Target sequence, a caspase b-like protein from the anchovy Engraulis encrasicolus (possibly a single domain of it): MEQTVDPDLKEVLRKTLDDLDERAFKSFKRDLRDQKKIPWSQLETADRDDTVDLMVQVYTSEAGDVMLSILLKIGQNQLAHDLNRNLISDQESQHLAIGEG

Starting antibody Fv: VH: DVQLQESGPSLVKPSQTLSLTCSVTGDSFKAVVWSWIRKFPGNRLEYMGYVLYEDDIAYNPSLKSRISITRDTSKNQYYLDLNSVTTEDTATYYCANRTFQYWGQGTLVTVSA VL: DIVLTQSPATLSVTPGNSVSLSCRASQSVGSRLHWYQQKSHESPRLLIKAASTRLSGIPSRFSGSGSGTDFTLSINSVETEDFGMYFCQQRDVDGTTFGGGTKLEIK

Structure prediction before any mutation:
Amino acid sequence: MEQTVDPDLKEVLRKTLDDLDERAFKSFKRDLRDQKKIPWSQLETADRDDTVDLMVQVYTSEAGDVMLSILLKIGQNQLAHDLNRNLISDQESQHLAIGEG
Amino acid sequence: DVQLQESGPSLVKPSQTLSLTCSVTGDSFKAVVWSWIRKFPGNRLEYMGYVLYEDDIAYNPSLKSRISITRDTSKNQYYLDLNSVTTEDTATYYCANRTFQYWGQGTLVTVSA
Amino acid sequence: DIVLTQSPATLSVTPGNSVSLSCRASQSVGSRLHWYQQKSHESPRLLIKAASTRLSGIPSRFSGSGSGTDFTLSINSVETEDFGMYFCQQRDVDGTTFGGGTKLEIK
Repeated sequence: MEQTVDPDLKEVLRKTLDDLDERAFKSFKRDLRDQKKIPWSQLETADRDDTVDLMVQVYTSEAGDVMLSILLKIGQNQLAHDLNRNLISDQESQHLAIGEG
Repeated sequence: DVQLQESGPSLVKPSQTLSLTCSVTGDSFKAVVWSWIRKFPGNRLEYMGYVLYEDDIAYNPSLKSRISITRDTSKNQYYLDLNSVTTEDTATYYCANRTFQYWGQGTLVTVSA
Repeated sequence: DIVLTQSPATLSVTPGNSVSLSCRASQSVGSRLHWYQQKSHESPRLLIKAASTRLSGIPSRFSGSGSGTDFTLSINSVETEDFGMYFCQQRDVDGTTFGGGTKLEIK
């Protein structure tokens, strides 16, 4: 059946947000609010881990595309490039718990 | 959800440039990496390339001397230009998003004199 | 480029029977192998992503398996709406490629 959350996806998204300074992170959260899927009351006080958790909960496997969209909108082109490459190399909706290792 | 629709001429003469537009409607924030794919007579699919932004573009090496994929985010559109076409470029052209979950309907482009 | 070889090229089946379609990669792609169905006059439809993850809305009779170089799409109890072309696809930072396709047709 369907899977809940891909741990690799969360880790990729978290590392991307870690590279935003505080001003850019606030801009990111405001644009995320503007999508009207996550209440500002939850986003306003969310740190980077909280924000990734909320995005994956709401957008599921499409959280990566939403992050790419916002990063480009706020002018974070290098981070968007890096995220895109990481999403291509990761199995963003695949769990390989068995046989990994 | 996201809808993609290809548009452009259905007939192009050899040596000309094939130019197509992909228009994105719906939840367009989900379609930020835009790919072009074509299907030849005989059912072979060929990935042509993608664009994320000006500095994040990748093209199929067999096409990279002739292809340009660009976008206009204010219009939610992205574009394919294929230069110096021959009859071997006759195909159905599709646009798709990063995860290939959303595809356009496809547009047949015939290259003939 | 990574070459994906699909076999058989054509598979004739009576509805109700089960089939397996093969995709073999020229080098390891891990689990980054995806399966598409394309019926006449339609766009390709993503069925299975990342070797084994079925997309929402895809009937449970479709399943995918494999990793590395050898992958299988299984269709249990083929129904008449299942006839058409099936393609595998790999995605990599160095390029995306499709297999040559398997045509599933009524016997």

Heavy-chain residues carry the prefix H: and light-chain residues the prefix L:, while residues without a prefix belong to the target. Numbering runs sequentially along each chain and follows no antibody scheme. All structures and binding outcomes described here came from computational prediction, and none was measured.

The site was mostly helical, and the starting design met it chiefly with the heavy chain. In CDR-H1, H:F29 lay against Q35, Y59 and V66, H:K30 formed a salt bridge with E62, and H:V32 rested on L68 and S69. In CDR-H2, H:L52 covered L72, A80 and N84, while H:Y50, H:Y53 and H:D56 made hydrogen bonds around N77, H81 and N84. In CDR-H3, H:R98 paired with D65 and E92 and lay against L87, and H:Y102 hydrogen-bonded to E62. From the light chain, L:V93 touched R85 and I88.

Each variant was built on the reference, meaning the best design up to that point, and compared with it.

## Variant 1: H:L52Q

With H:L52Q in CDR-H2, predicted affinity fell sharply. The leucine had sat against L72, A80 and N84. Glutamine still reached L72 and A80 and added a hydrogen bond to the A80 backbone, but left N84. Elsewhere, H:F29 lost Y59 and H:R98 lost its salt bridge with E92, which L:R32 now touched.

L72 and A80 offer a nonpolar surface, and burying an amide there probably cost more in lost hydration than the hydrogen bond repaid. The starting design remained the reference.

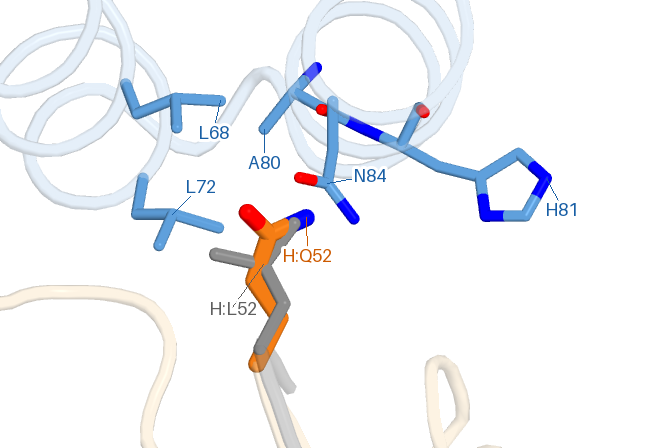
H:L52Q beside L68, L72, A80, H81 and N84, with the old side chain in gray, the new one in orange and target residues in blue. These views use one predicted model apiece and draw its polar contacts as dashes; the text goes by what most predictions agree on, which may be fewer bonds.

## Variant 2: H:K30L and H:A58Q

Combining H:K30L with H:A58Q raised predicted affinity. In CDR-H1, leucine gave up the lysine's salt bridge with E62 but lay against both E62 and D65, and neighboring H:V32 also reached D65. H:F29 lost Q35, H:L52 lost N84, and H:R98 lost its pairing with E92. H:58 in CDR-H2 had no stable contact before or after.

Exposed salt bridges often contribute little because water competes for both charges, so closer packing along this helix may have been worth more. Neither substitution was tested alone, and both entered the new reference.

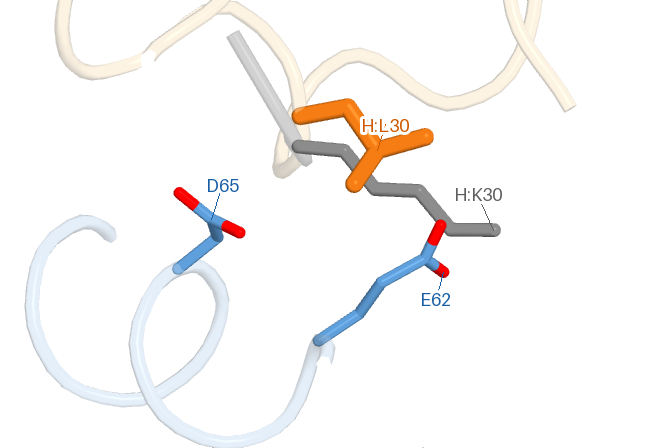
H:K30L shown with E62 and D65.

## Variant 3: H:V32E and H:L52M

Predicted affinity fell when H:V32E was paired with H:L52M. The valine had touched D65, L68 and S69, whereas glutamate hydrogen-bonded to S69 and lay against S69 and L72. Methionine kept A80 and reached H81 and N84, but abandoned the leucine's contact with L72. H:F29 gained D65, and L:R32 gained S89.

A carboxylate near L72 and the acidic D65 was plausibly a poor replacement for a small nonpolar group, though the methionine's shift could also have mattered. The reference was kept.

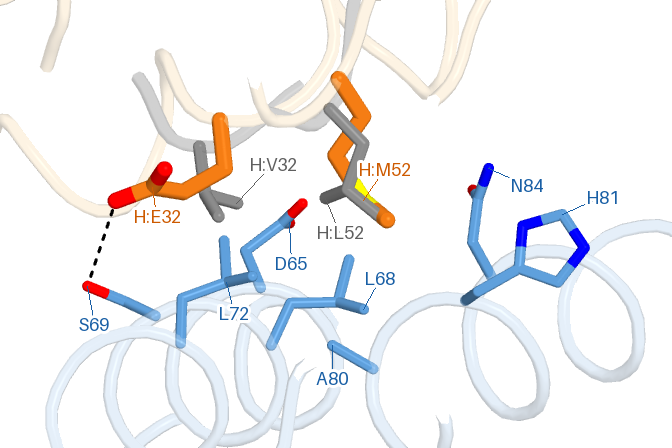
H:V32E and H:L52M among D65, L68, S69, L72, A80, H81 and N84.

## Variant 4: L:T53L and L:D92T

The light-chain pair L:T53L and L:D92T lowered predicted affinity. L:53 in CDR-L2 held no lasting contact as either residue, and L:92 in CDR-L3 only grazed I88 in both forms. H:L52 even regained N84. These contacts did not explain the decline, and neither substitution was retained.

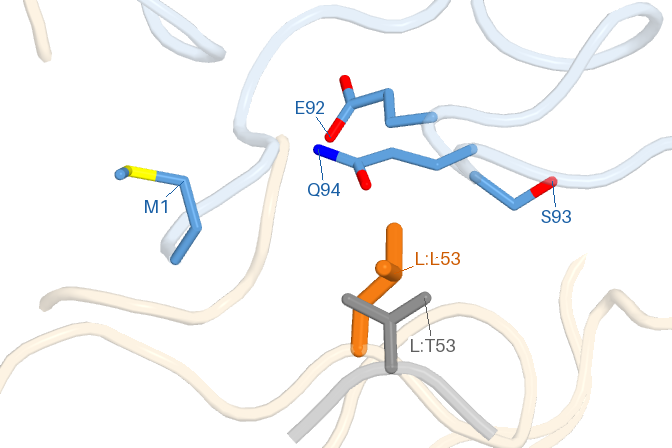
L:T53L with M1, E92, S93 and Q94.

## Variant 5: H:Y53S and H:I57T

For H:Y53S with H:I57T, both in CDR-H2, predicted affinity rose. The tyrosine had lain against L72 and N77, while the much smaller serine merely brushed L72. H:57 made no persistent contact as isoleucine or threonine.

Less contact thus accompanied a better prediction. The ring may have crowded the loop, or the more polar pair may have suited exposed positions, but the contacts could not settle this. Both substitutions were carried into the reference.

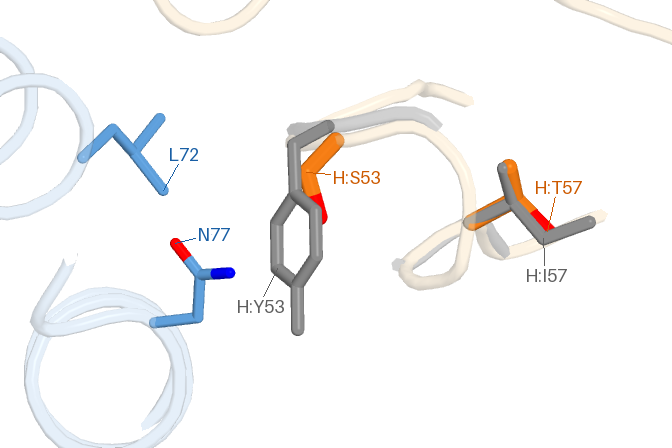
H:Y53S and H:I57T shown with L72 and N77.

## Variant 6: H:L30T and L:D92S

H:L30T together with L:D92S left predicted affinity about level. Threonine touched E62 and D65 as leucine had, serine at L:92 skimmed I88 as aspartate had, and H:L52 picked up N84.

Unless the two effects canceled, H:30 could cover this part of the helix with a smaller uncharged side chain. The result also suggested that the charge at L:92 was dispensable. The reference did not change.

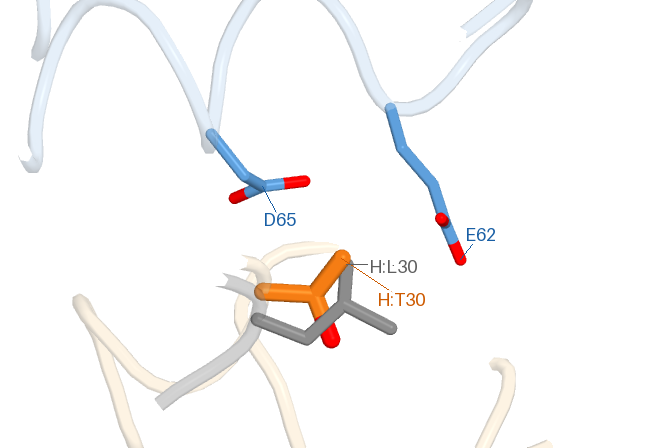
H:L30T next to E62 and D65.

## Variant 7: H:D27Q and H:D56G

Introducing H:D27Q and H:D56G brought predicted affinity down. In CDR-H1, glutamine made a glancing contact with E62 where aspartate had made no stable one. In CDR-H2, H:D56 had both hydrogen-bonded to H81 and rested against it, while glycine offered only a backbone hydrogen bond.

Losing that packing and making the loop more flexible was a likely cause, although H:D27Q could not be excluded. Both were discarded.

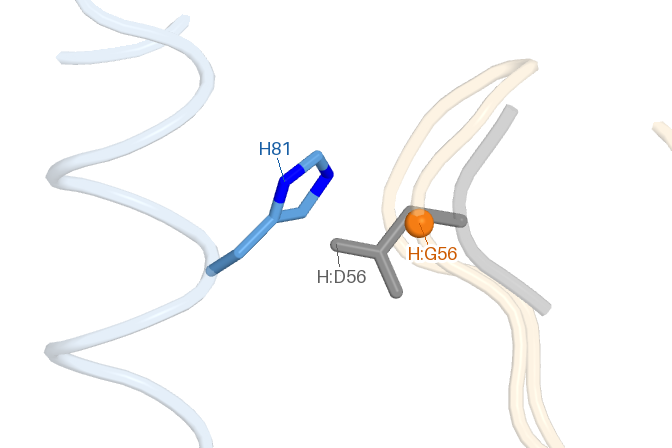
H:D56G beside H81.

## Variant 8: L:S52P

After L:S52P in CDR-L2, predicted affinity was essentially unchanged. The serine had hydrogen-bonded to H95, near the target's C-terminus, and proline made no lasting contact. L:R32 gained S89. That peripheral hydrogen bond apparently contributed little, and the reference stayed as it was.

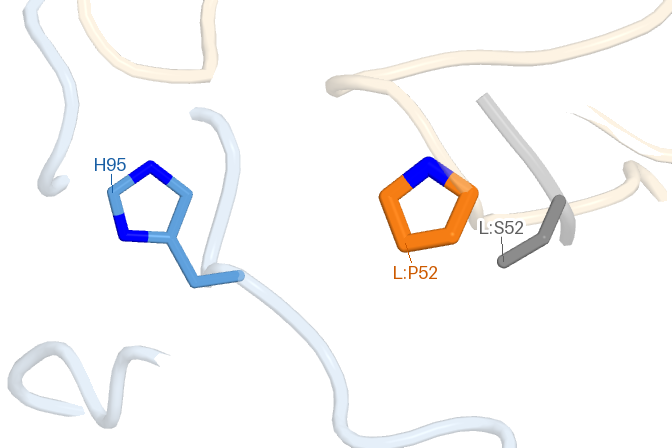
L:S52P shown with H95.

## Variant 9: L:S52I and L:V93I

Predicted affinity held steady with L:S52I and L:V93I. Isoleucine at L:52 replaced the hydrogen bond to H95 with packing against it. In CDR-L3, isoleucine touched R85 and I88 just as valine had, and elsewhere L:R32 lost E92.

Either branched side chain seemed able to cover I88 and the hydrocarbon stem of R85, with the extra carbon finding no new partner. The variant was not adopted.

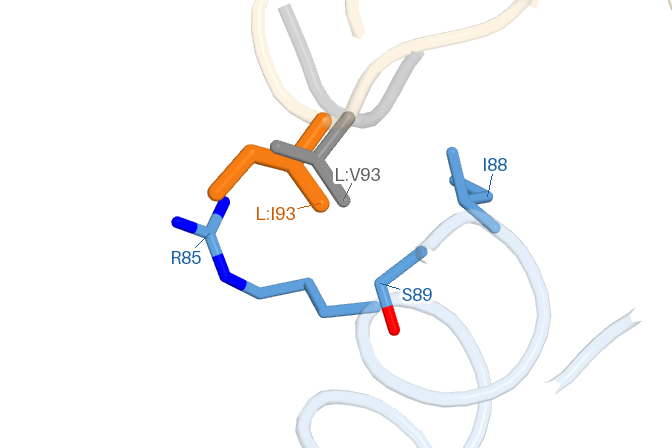
L:V93I with R85, I88 and S89.

## Variant 10: H:W34I

The single substitution H:W34I in CDR-H1 increased predicted affinity. Neither tryptophan nor isoleucine had a stable target contact, but H:F29 gained D65 and H:L52 gained N84.

This position usually faces into the antibody domain beneath CDR-H1, so a smaller residue may have let the loops settle differently against the target. Each of those contacts had also appeared in a variant whose predicted affinity fell, so they were not a full explanation. This design became the reference.

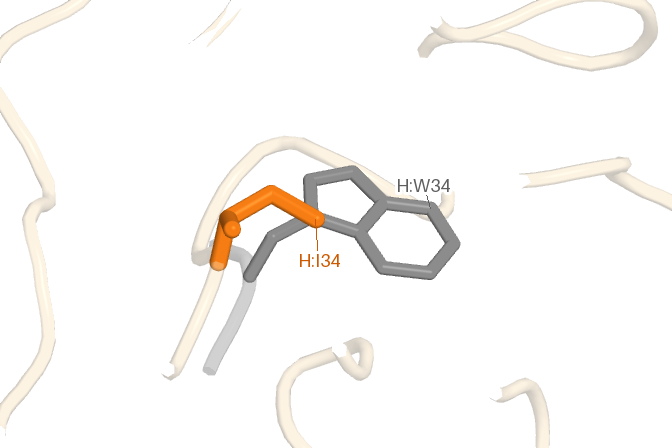
H:W34I, with no target residue near enough to be drawn.

## Variant 11: L:R32K

L:R32K in CDR-L1 made no appreciable difference to predicted affinity. Arginine had only brushed I88 and S89, and lysine lay against E92 instead. The swap preserved a long, positively charged side chain, and the precise partner at this edge seemed to matter little. The reference kept its arginine.

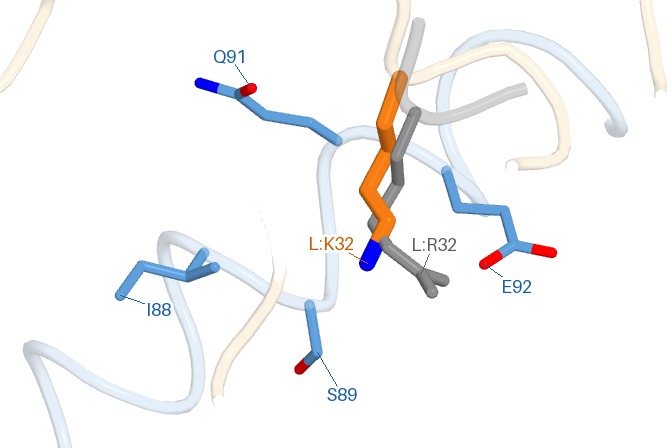
L:R32K near I88, S89, Q91 and E92.

## Variant 12: H:Y102L and L:R91G

A fall in predicted affinity followed H:Y102L with L:R91G. In the reference, H:Y102 in CDR-H3 only grazed E62, and L:R91 in CDR-L3 only grazed I88. Neither replacement held a contact. Farther away, H:F29 and H:L30 both lost D65, while H:F29 regained Q35 and H:D27 formed a salt bridge with K37.

The replaced residues may have helped position the Fv despite their faint contacts, and the new salt bridge evidently did not compensate. The pair was dropped.

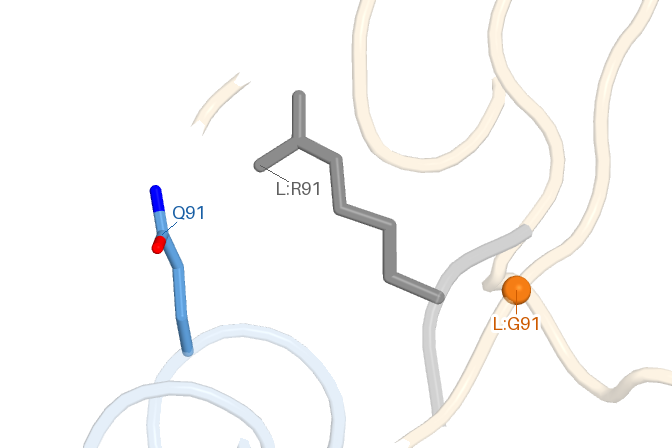
L:R91G shown with Q91.

## Variant 13: L:A50D and L:R91T

With L:A50D and L:R91T, predicted affinity declined. Alanine in CDR-L2 had lightly touched Q91, and arginine had lightly touched I88. Both contacts vanished, and H:F29, H:L30 and H:V32 all lost D65.

Both variants that replaced L:R91 therefore loosened CDR-H1 from D65, which suggested a supporting role, although each included another substitution. This pair also made the binder more negative near the acidic E92, a possible source of repulsion. The reference was retained.

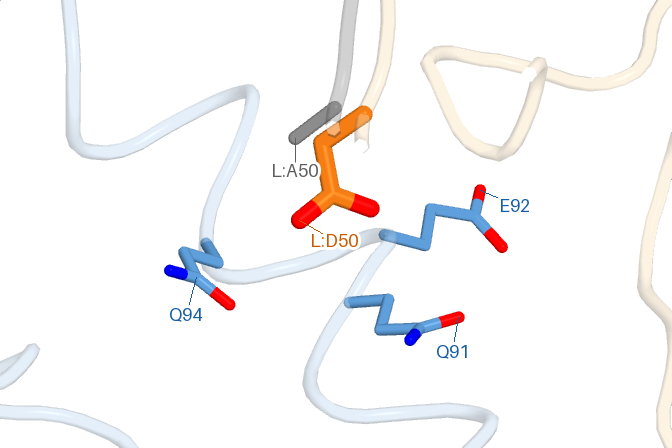
L:A50D with Q91, E92 and Q94.

## Variant 14: L:S52G

Predicted affinity stayed about the same with L:S52G. In this reference the serine no longer had a stable contact, and glycine just skimmed I98. Together with the proline and isoleucine results, this suggested that the target asked little of L:52. The substitution was not carried forward.

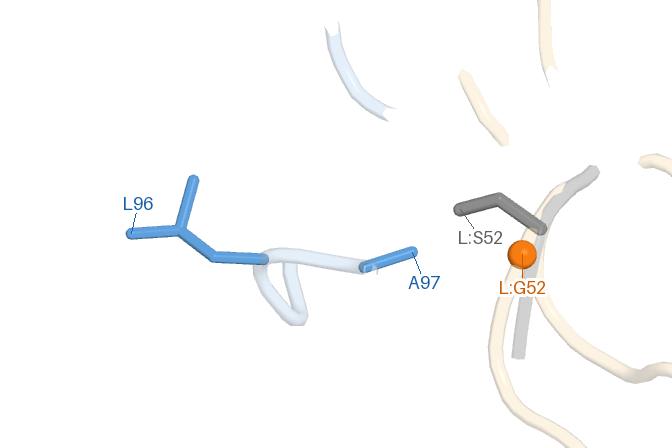
L:S52G beside L96 and A97.

## Variant 15: L:G30P

L:G30P in CDR-L1 had a neutral effect on predicted affinity. Neither residue made lasting contact with the target. Proline restricts a backbone that glycine leaves free, but any stiffening here brought no evident benefit, and the reference stood.

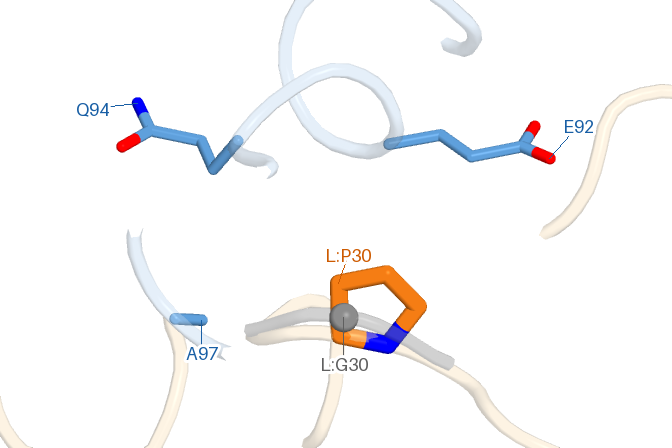
L:G30P with E92, Q94 and A97.

## Variant 16: H:F29Y and H:D56E

Pairing H:F29Y with H:D56E produced no clear change in predicted affinity. Tyrosine preserved the ring's contacts with Y59, D65 and V66 and added a hydrogen bond to E62. Glutamate still lay against H81, but exchanged the hydrogen bond to it for a salt bridge with R85.

Both substitutions conserved the packing, and the new polar bonds may only have repaid the cost of displacing water. Neither was adopted.

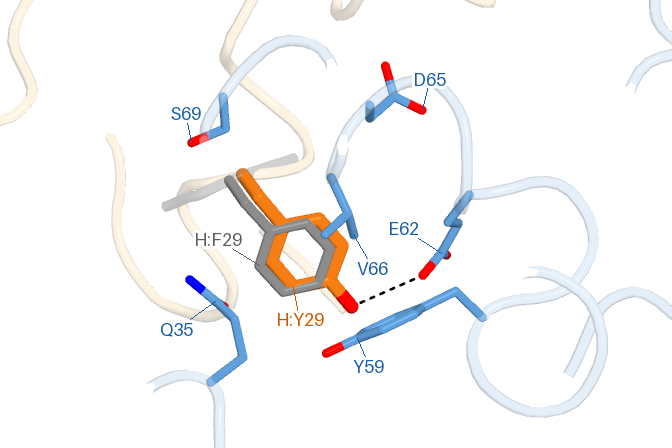
H:F29Y among Q35, Y59, E62, D65, V66 and S69.

## The final design

The best design was variant 10, which carried H:K30L, H:W34I, H:Y53S, H:I57T and H:A58Q with an unchanged light chain. Its predicted affinity was far above that of the starting design, and its interface was modeled with confidence.

Final sequence: VH: DVQLQESGPSLVKPSQTLSLTCSVTGDSFLAVVISWIRKFPGNRLEYMGYVLSEDDTQYNPSLKSRISITRDTSKNQYYLDLNSVTTEDTATYYCANRTFQYWGQGTLVTVSA VL: DIVLTQSPATLSVTPGNSVSLSCRASQSVGSRLHWYQQKSHESPRLLIKAASTRLSGIPSRFSGSGSGTDFTLSINSVETEDFGMYFCQQRDVDGTTFGGGTKLEIK

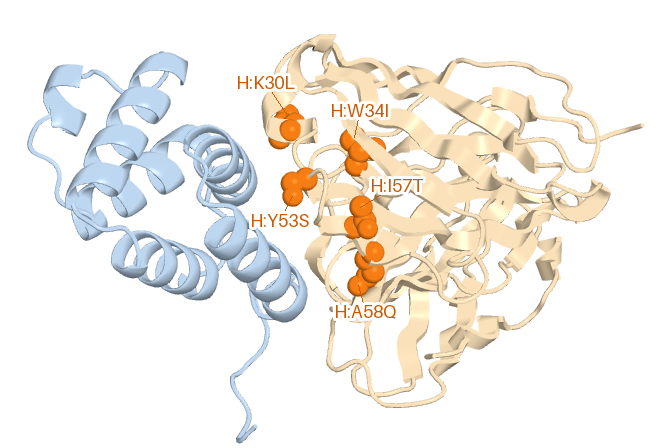
The final complex, with the target in pale blue, the binder in pale orange and side chains that differ from the start as orange spheres.

## What the predictions favored

The predictions favored close, largely nonpolar packing by the heavy chain along the target's helices. The best design placed an aromatic ring at H:29 against Y59, D65 and V66, a small hydrophobic residue at H:32 against L68 and S69, and leucine at H:52 over L72, A80 and N84. At H:30, uncharged leucine or threonine suited E62 and D65, and valine or isoleucine at L:93 suited R85 and I88.

Polar contacts framed this packing. An acidic side chain at H:56 engaged H81, while H:Y50 hydrogen-bonded to N84 and H:R98 paired with D65, although those last two positions were never varied. The predictions also preferred isoleucine to tryptophan at H:34, and serine at H:53 alongside threonine at H:57. L:30 and L:52 tolerated change without gain.

The clearest thing to avoid was a polar amide at H:52. With less certainty, since they came in pairs, the predictions also disfavored glutamate at H:32, glycine at H:56 and replacement of L:R91. An added hydrogen bond or salt bridge was not in itself enough to raise predicted affinity.